Engineer: The target is a polymerase beta nucleotidyltransferase domain-containing protein from Bacillota.

Target sequence: MDQVLMQIKEIAARYPLDKIILFGSRARGDYQETSDYDLAVFGEDISVGRKSQFALEVEEIRTLHKIDIIWVDDRVNEKLKANITREGVVIYESVRPKA

Starting binder: NDSEDEDEDSEEYQAVLEIFARPLAKALRPKGVDEERARRILRVLRKQFAGASDEEFIELVSRTGSELFGLKPEEAREFAEIALAFRNLARALQ

Analyst: All structures and binding outcomes here are computed predictions, not measurements.

Engineer: What does L to F at binder position 45 do? The leucine only grazes target S52.

Analyst: The swap is expected to hurt, so the start remains the running best. The ring reaches target L56, but binder Q48 loses its hydrogen bonds to target S52 and the V48 backbone, and binder R63 leaves V48. The added bulk probably displaces neighbouring contacts.

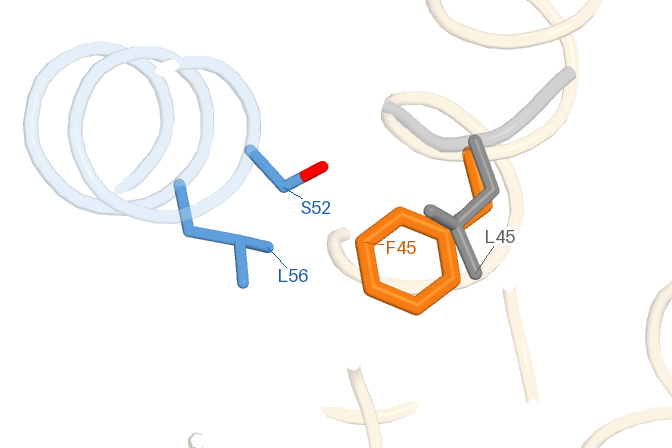
L to F at position 45 near target S52 and L56, with the old side chain gray, the new one orange and target residues blue. The close-ups each come from a single predicted structure, whose polar contacts are dashed; the text follows the consensus of the predictions, so the two can differ.

Engineer: And V to D at position 44, which rests against target A55 and L56?

Analyst: That design is expected to be a far weaker binder. No reliable placement emerges, probably because burying a charge against those nonpolar residues is costly.

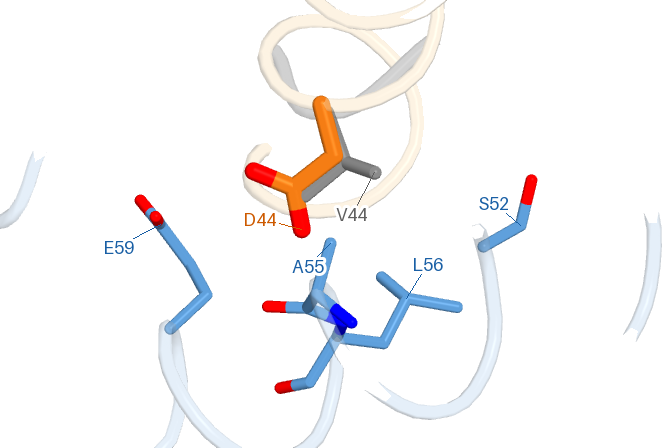
V to D at position 44, overlaid on the earlier pose near target A55 and L56.

Engineer: Take E to A at position 8, R to E at 43, F to K at 49 and E to K at 67. Binder E8 has no steady partner, R43 pairs with target E59, F49 touches target V48, and E67 hydrogen-bonds to target S47 and the G49 backbone.

Analyst: Together they underperform badly in silico, with no credible complex. Charge repulsion at target E59 and lost packing may contribute, but the effects cannot be separated.

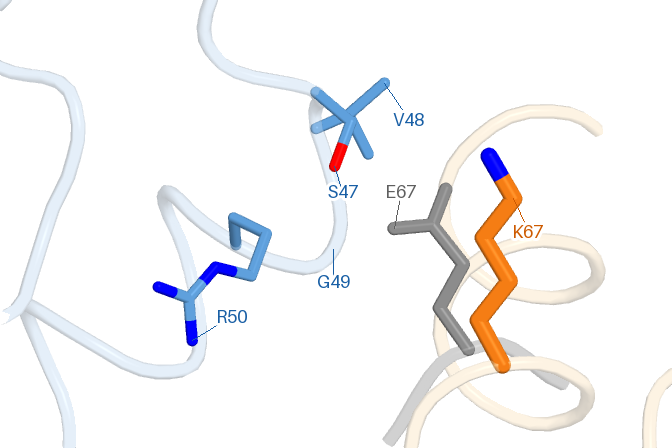
E to K at position 67, overlaid on the earlier pose near target S47 and G49.

Engineer: What about R to Y at position 37, K to A at 47, F to S at 49 and R to Q at 63? Binder R37 pairs with target E60, K47 lacks a steady contact, and F49 and R63 meet target V48.

Analyst: These are expected to hurt greatly. The binder's placement becomes uncertain, plausibly from losing both a salt bridge and cover for target V48.

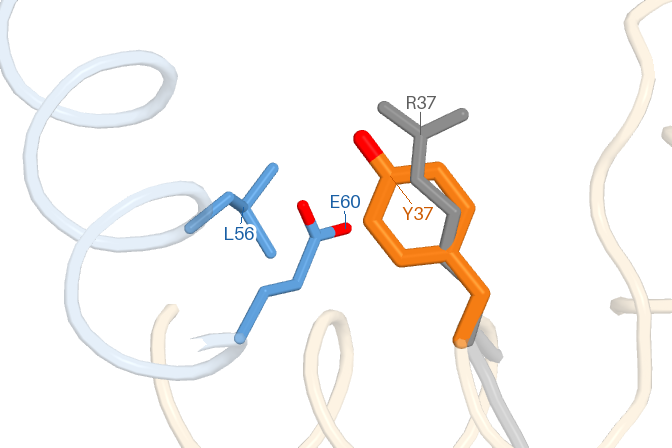
R to Y at position 37, overlaid on the earlier pose near target L56 and E60.

Engineer: Binder R40 lies against target E59 and E60. How does R to Y at position 40 fare?

Analyst: A much weaker binder is expected, with no dependable pose. A flexible, positive side chain probably suits that acidic patch better than a neutral ring.

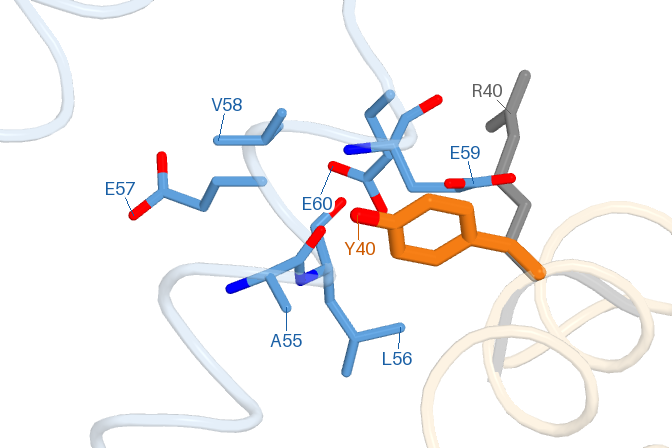
R to Y at position 40, overlaid on the earlier pose near target E59 and E60.

Engineer: Consider N to W at position 1, D to Y at 5, F to L at 49 and E to N at 67. The old residues respectively brush target I70, sit near like-charged D68, touch V48, and bond to S47 and G49.

Analyst: This design underperforms in silico, and the pose shifts. Binder W1 and Y5 find no steady partners, L49 meets target S52, and N67 hydrogen-bonds to target Q53. Binder R40 replaces R43 in pairing with target E59, while binder Q48 loses both hydrogen bonds. New packing against target A55 and L56 apparently cannot compensate.

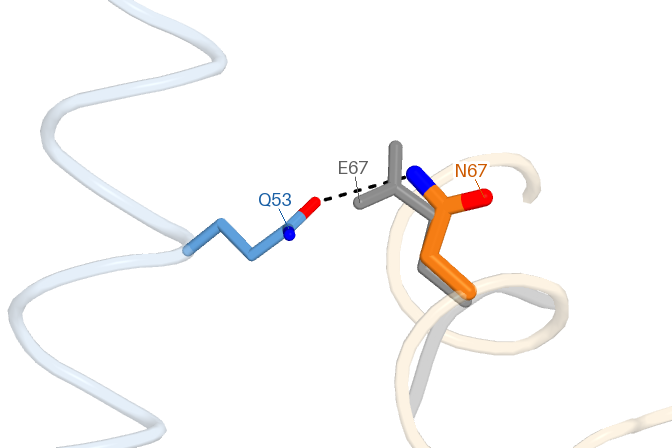
E to N at position 67 near target Q53, with the old binder overlaid on the new pose.

Engineer: And L to K at position 68, which nestles against target G49 and Q53?

Analyst: The swap is expected to hurt severely. No convincing complex forms, suggesting that this close packing site accommodates a charged tip poorly.

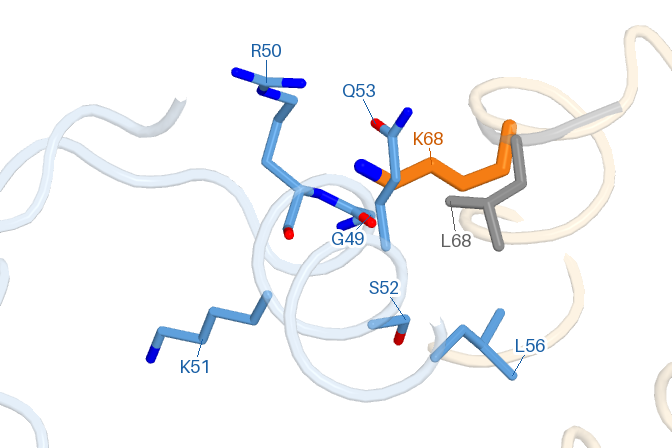
L to K at position 68, overlaid on the earlier pose near target G49 and Q53.

Engineer: Next come E to Q at position 8, R to V at 43, L to K at 45 and E to D at 67. Binder E8 has no steady contact; the others respectively meet target E59, graze S52, and bond to S47 and G49.

Analyst: They underperform by a wide margin in silico, leaving the pose unresolved. Valine cannot keep the salt bridge, and aspartate may be too short for the hydrogen bonds, though neither swap is isolated.

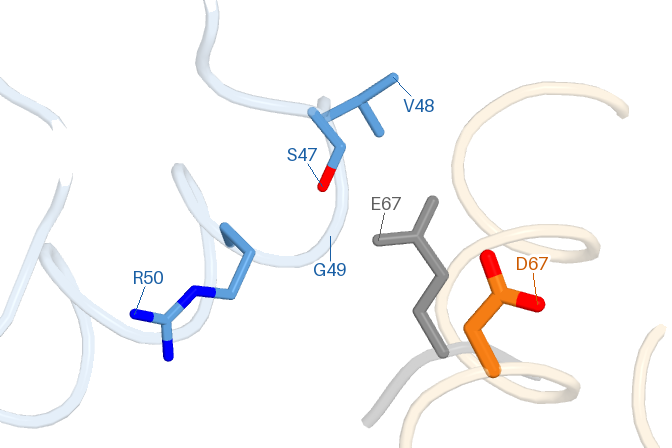
E to D at position 67, overlaid on the earlier pose near target S47 and G49.

Engineer: How about N to F at position 1, D to R at 5, L to N at 45 and E to N at 67? The first three lie near target I70, D68 and S52; binder E67 bonds to target S47 and G49.

Analyst: This is expected to be a far weaker binder, without a trustworthy placement. An earlier design with N67 kept a pose, so the accompanying swaps probably matter.

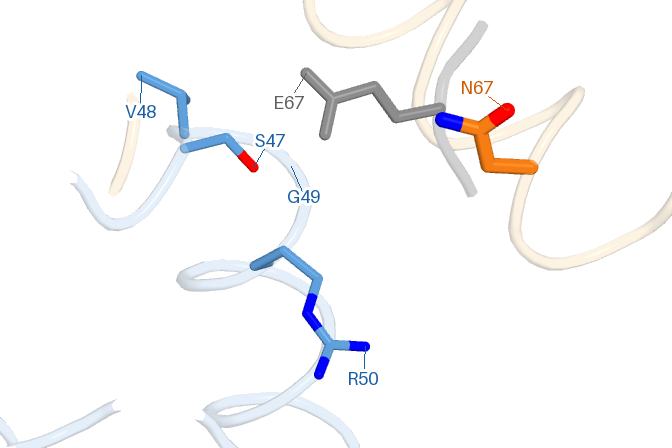
E to N at position 67, with target S47 and G49.

Engineer: Suppose we combine S to D at position 10, R to E at 43, Q to A at 48 and E to R at 67. Binder S10 has no steady partner, R43 pairs with target E59, Q48 bonds to target V48 and S52, and E67 to target S47 and G49.

Analyst: The combination is expected to hurt greatly. No clear pose survives, perhaps because several polar anchors disappear together.

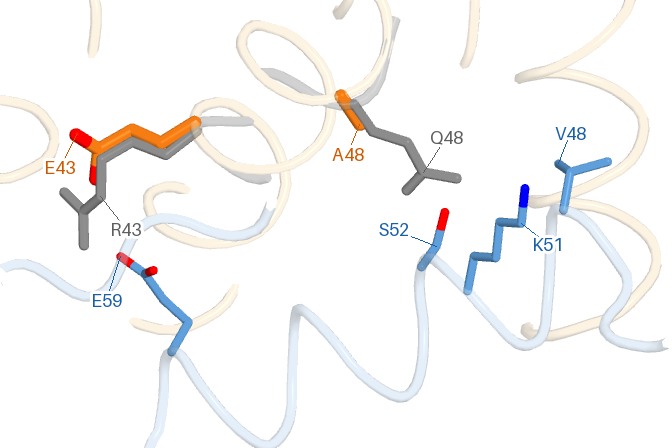
Q to A at position 48 and R to E at 43, overlaid on the earlier pose near target V48, S52 and E59.

Engineer: What happens with L to F at position 68, beside target G49 and Q53?

Analyst: In silico it underperforms heavily and finds no reliable placement. With lysine also disfavoured, the site probably needs leucine's shape as well as its nonpolar character.

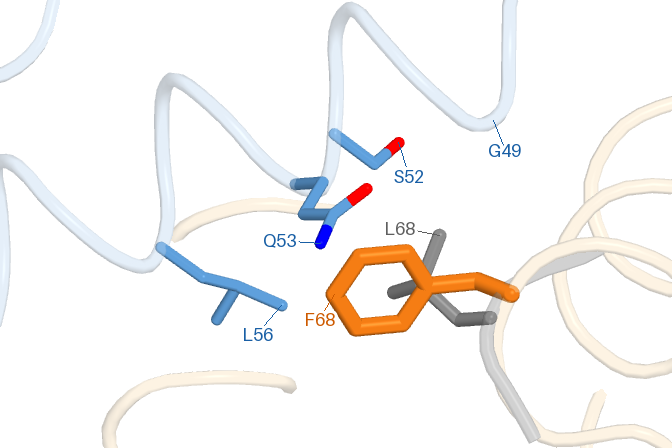
L to F at position 68, overlaid on the earlier pose near target G49 and Q53.

Engineer: And S to D at position 10, Q to E at 14, P to D at 30 and K to R at 47? None steadily touches the target.

Analyst: A weaker binder is expected. Binder R47 skims target E59 and K66, the new acids find no steady partners, and binder E67 loses its bond to target S47. The swapped residues' contacts do not explain that loss.

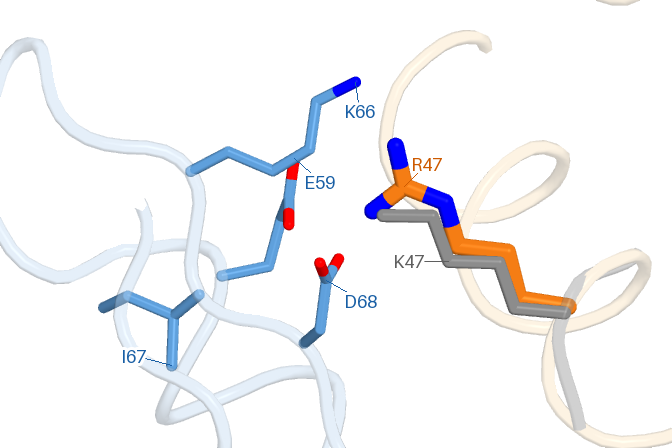
K to R at position 47, with target E59 and K66.

Engineer: Take D to A at position 9, R to G at 40, L to P at 45 and L to R at 60. Binder D9 lacks a steady contact, R40 lies against target E59 and E60, and the leucines graze target S52 and V48.

Analyst: These are expected to hurt severely, and the complex is unresolved. Glycine and proline may destabilize the binder's third helix, which carries much of the interface.

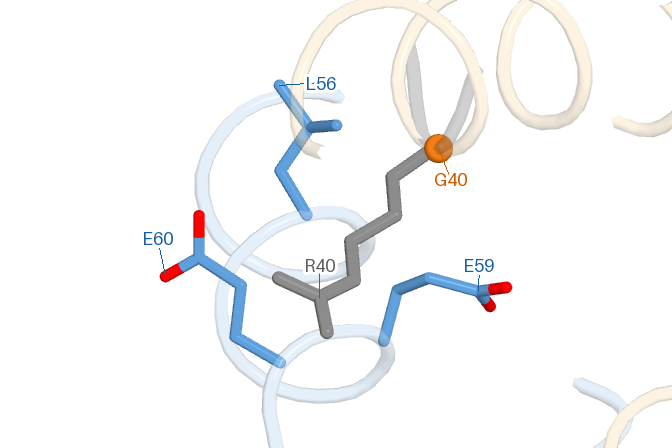
R to G at position 40, overlaid on the earlier pose near target E59 and E60.

Engineer: What of N to I at position 1, I to K at 41, L to R at 45 and L to V at 68? The originals respectively brush target I70, press against L56, graze S52, and meet G49 and Q53.

Analyst: The design underperforms badly in silico, with no settled pose. Replacing two nonpolar residues with charges may spoil packing around target L56.

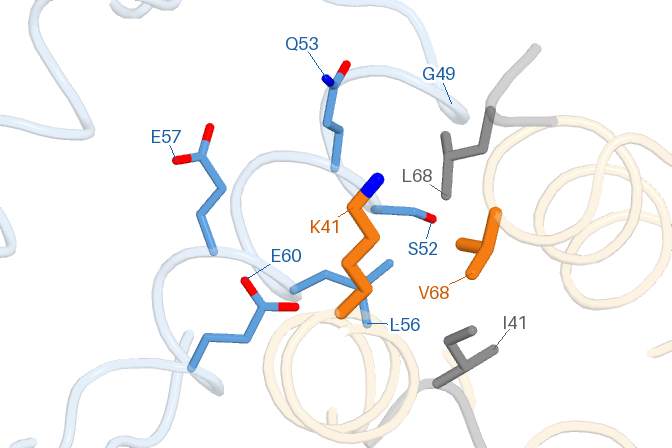
L to V at position 68 and I to K at 41, overlaid on the earlier pose near target G49, Q53 and L56.

Engineer: And E to R at position 67 alone? The glutamate bonds to target S47 and the G49 backbone.

Analyst: It is expected to be a much weaker binder, so the start is still the running best. No credible pose appears. Glutamate probably accepts hydrogen bonds at the beginning of the target helix, a role arginine's side chain cannot fill.

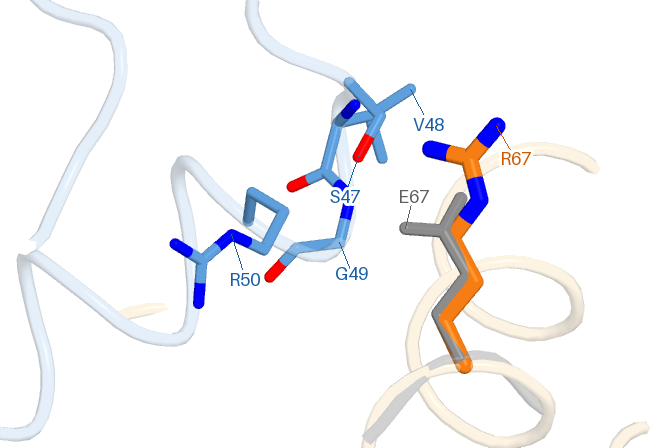
E to R at position 67, overlaid on the earlier pose near target S47 and G49.

Engineer: How does T to V at position 64 fare? The threonine sits against target G49.

Analyst: It outperforms the start by a wide margin in silico and becomes the running best. Valine contacts target V48 and S52, and binder E56 gains a salt bridge to target R75. Exchanging a hydroxyl for a methyl probably improves nonpolar packing with little added bulk.

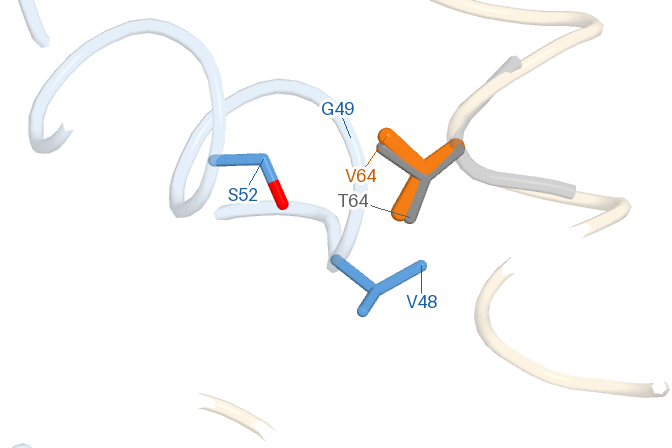
T to V at position 64, with target V48, G49 and S52.

Engineer: Keeping V64, add N to S at position 1, D to T at 5, K to R at 47 and A to V at 90. Binder N1 and A90 lack steady contacts here. Binder D5 makes a backbone hydrogen bond with target K66 and sits near target D68, which binder K47 grazes.

Analyst: This is expected to be a stronger binder and becomes the running best. Binder T5 keeps the backbone bond and R47 pairs with target E59, although the bridge to target R75 disappears. The new pair and reduced repulsion near target D68 may both help, but R47 also appeared in a design that underperformed.

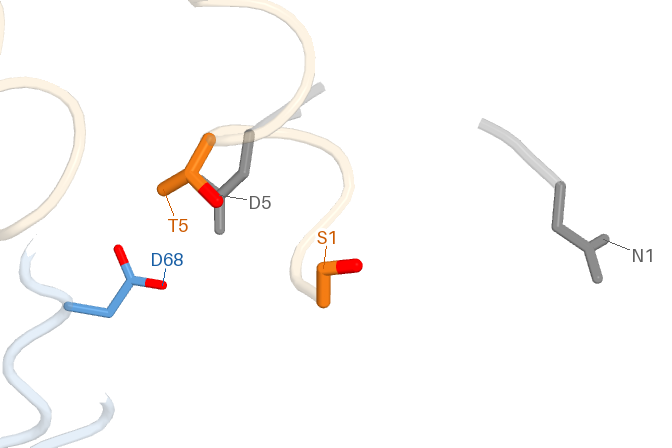
D to T at position 5 and N to S at 1, with target D68.

Engineer: And L to I at position 93, which has no steady target contact?

Analyst: It performs about the same in silico, so the running best keeps leucine. Isoleucine finds no partner either, probably being too far from the interface.

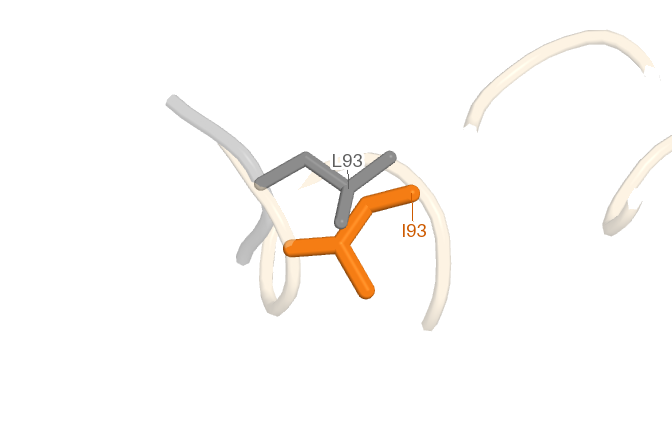
L to I at position 93, with no target residue close enough to draw.

Engineer: Which design is best overall?

Analyst: The one carrying S1, T5, R47, V64 and V90. It is expected to be a far stronger binder than the start, and its interface is modelled with confidence.

Final binder: SDSETEDEDSEEYQAVLEIFARPLAKALRPKGVDEERARRILRVLRRQFAGASDEEFIELVSRVGSELFGLKPEEAREFAEIALAFRNLVRALQ

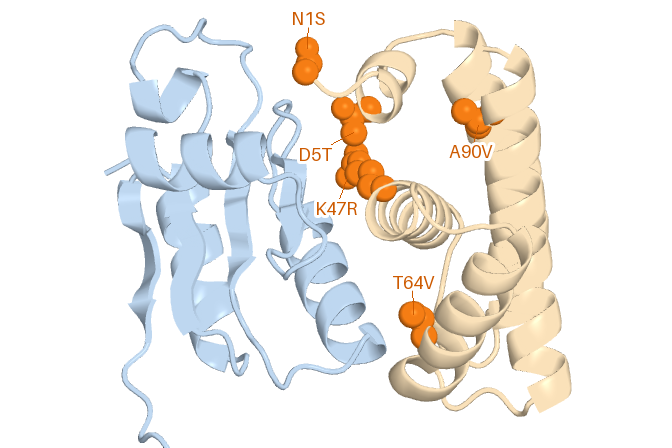
The final complex, with the target pale blue, the binder pale orange and side chains changed from the start as orange spheres.

Engineer: What does this target want from a binder?

Analyst: The predictions favour a closely fitted nonpolar centre: binder I41 and V44 against target L56, F49 and V64 against target V48, and L68 against target G49, S52 and Q53. Around it, they favour binder arginines at 37, 40, 43 and 47 facing target E59 and E60, with hydrogen bonds from binder Q48 to target S52 and from binder E67 to target S47 and G49. Binder T5 and D9 engage target K66.

Single swaps support the choices at binder positions 40, 44, 45, 64, 67 and 68; the rest rely on contacts and combined swaps. The predictions argue against charges in the nonpolar centre, aromatic rings at 40, 45 or 68, a positive residue at 67, and probably helix breakers along the interface.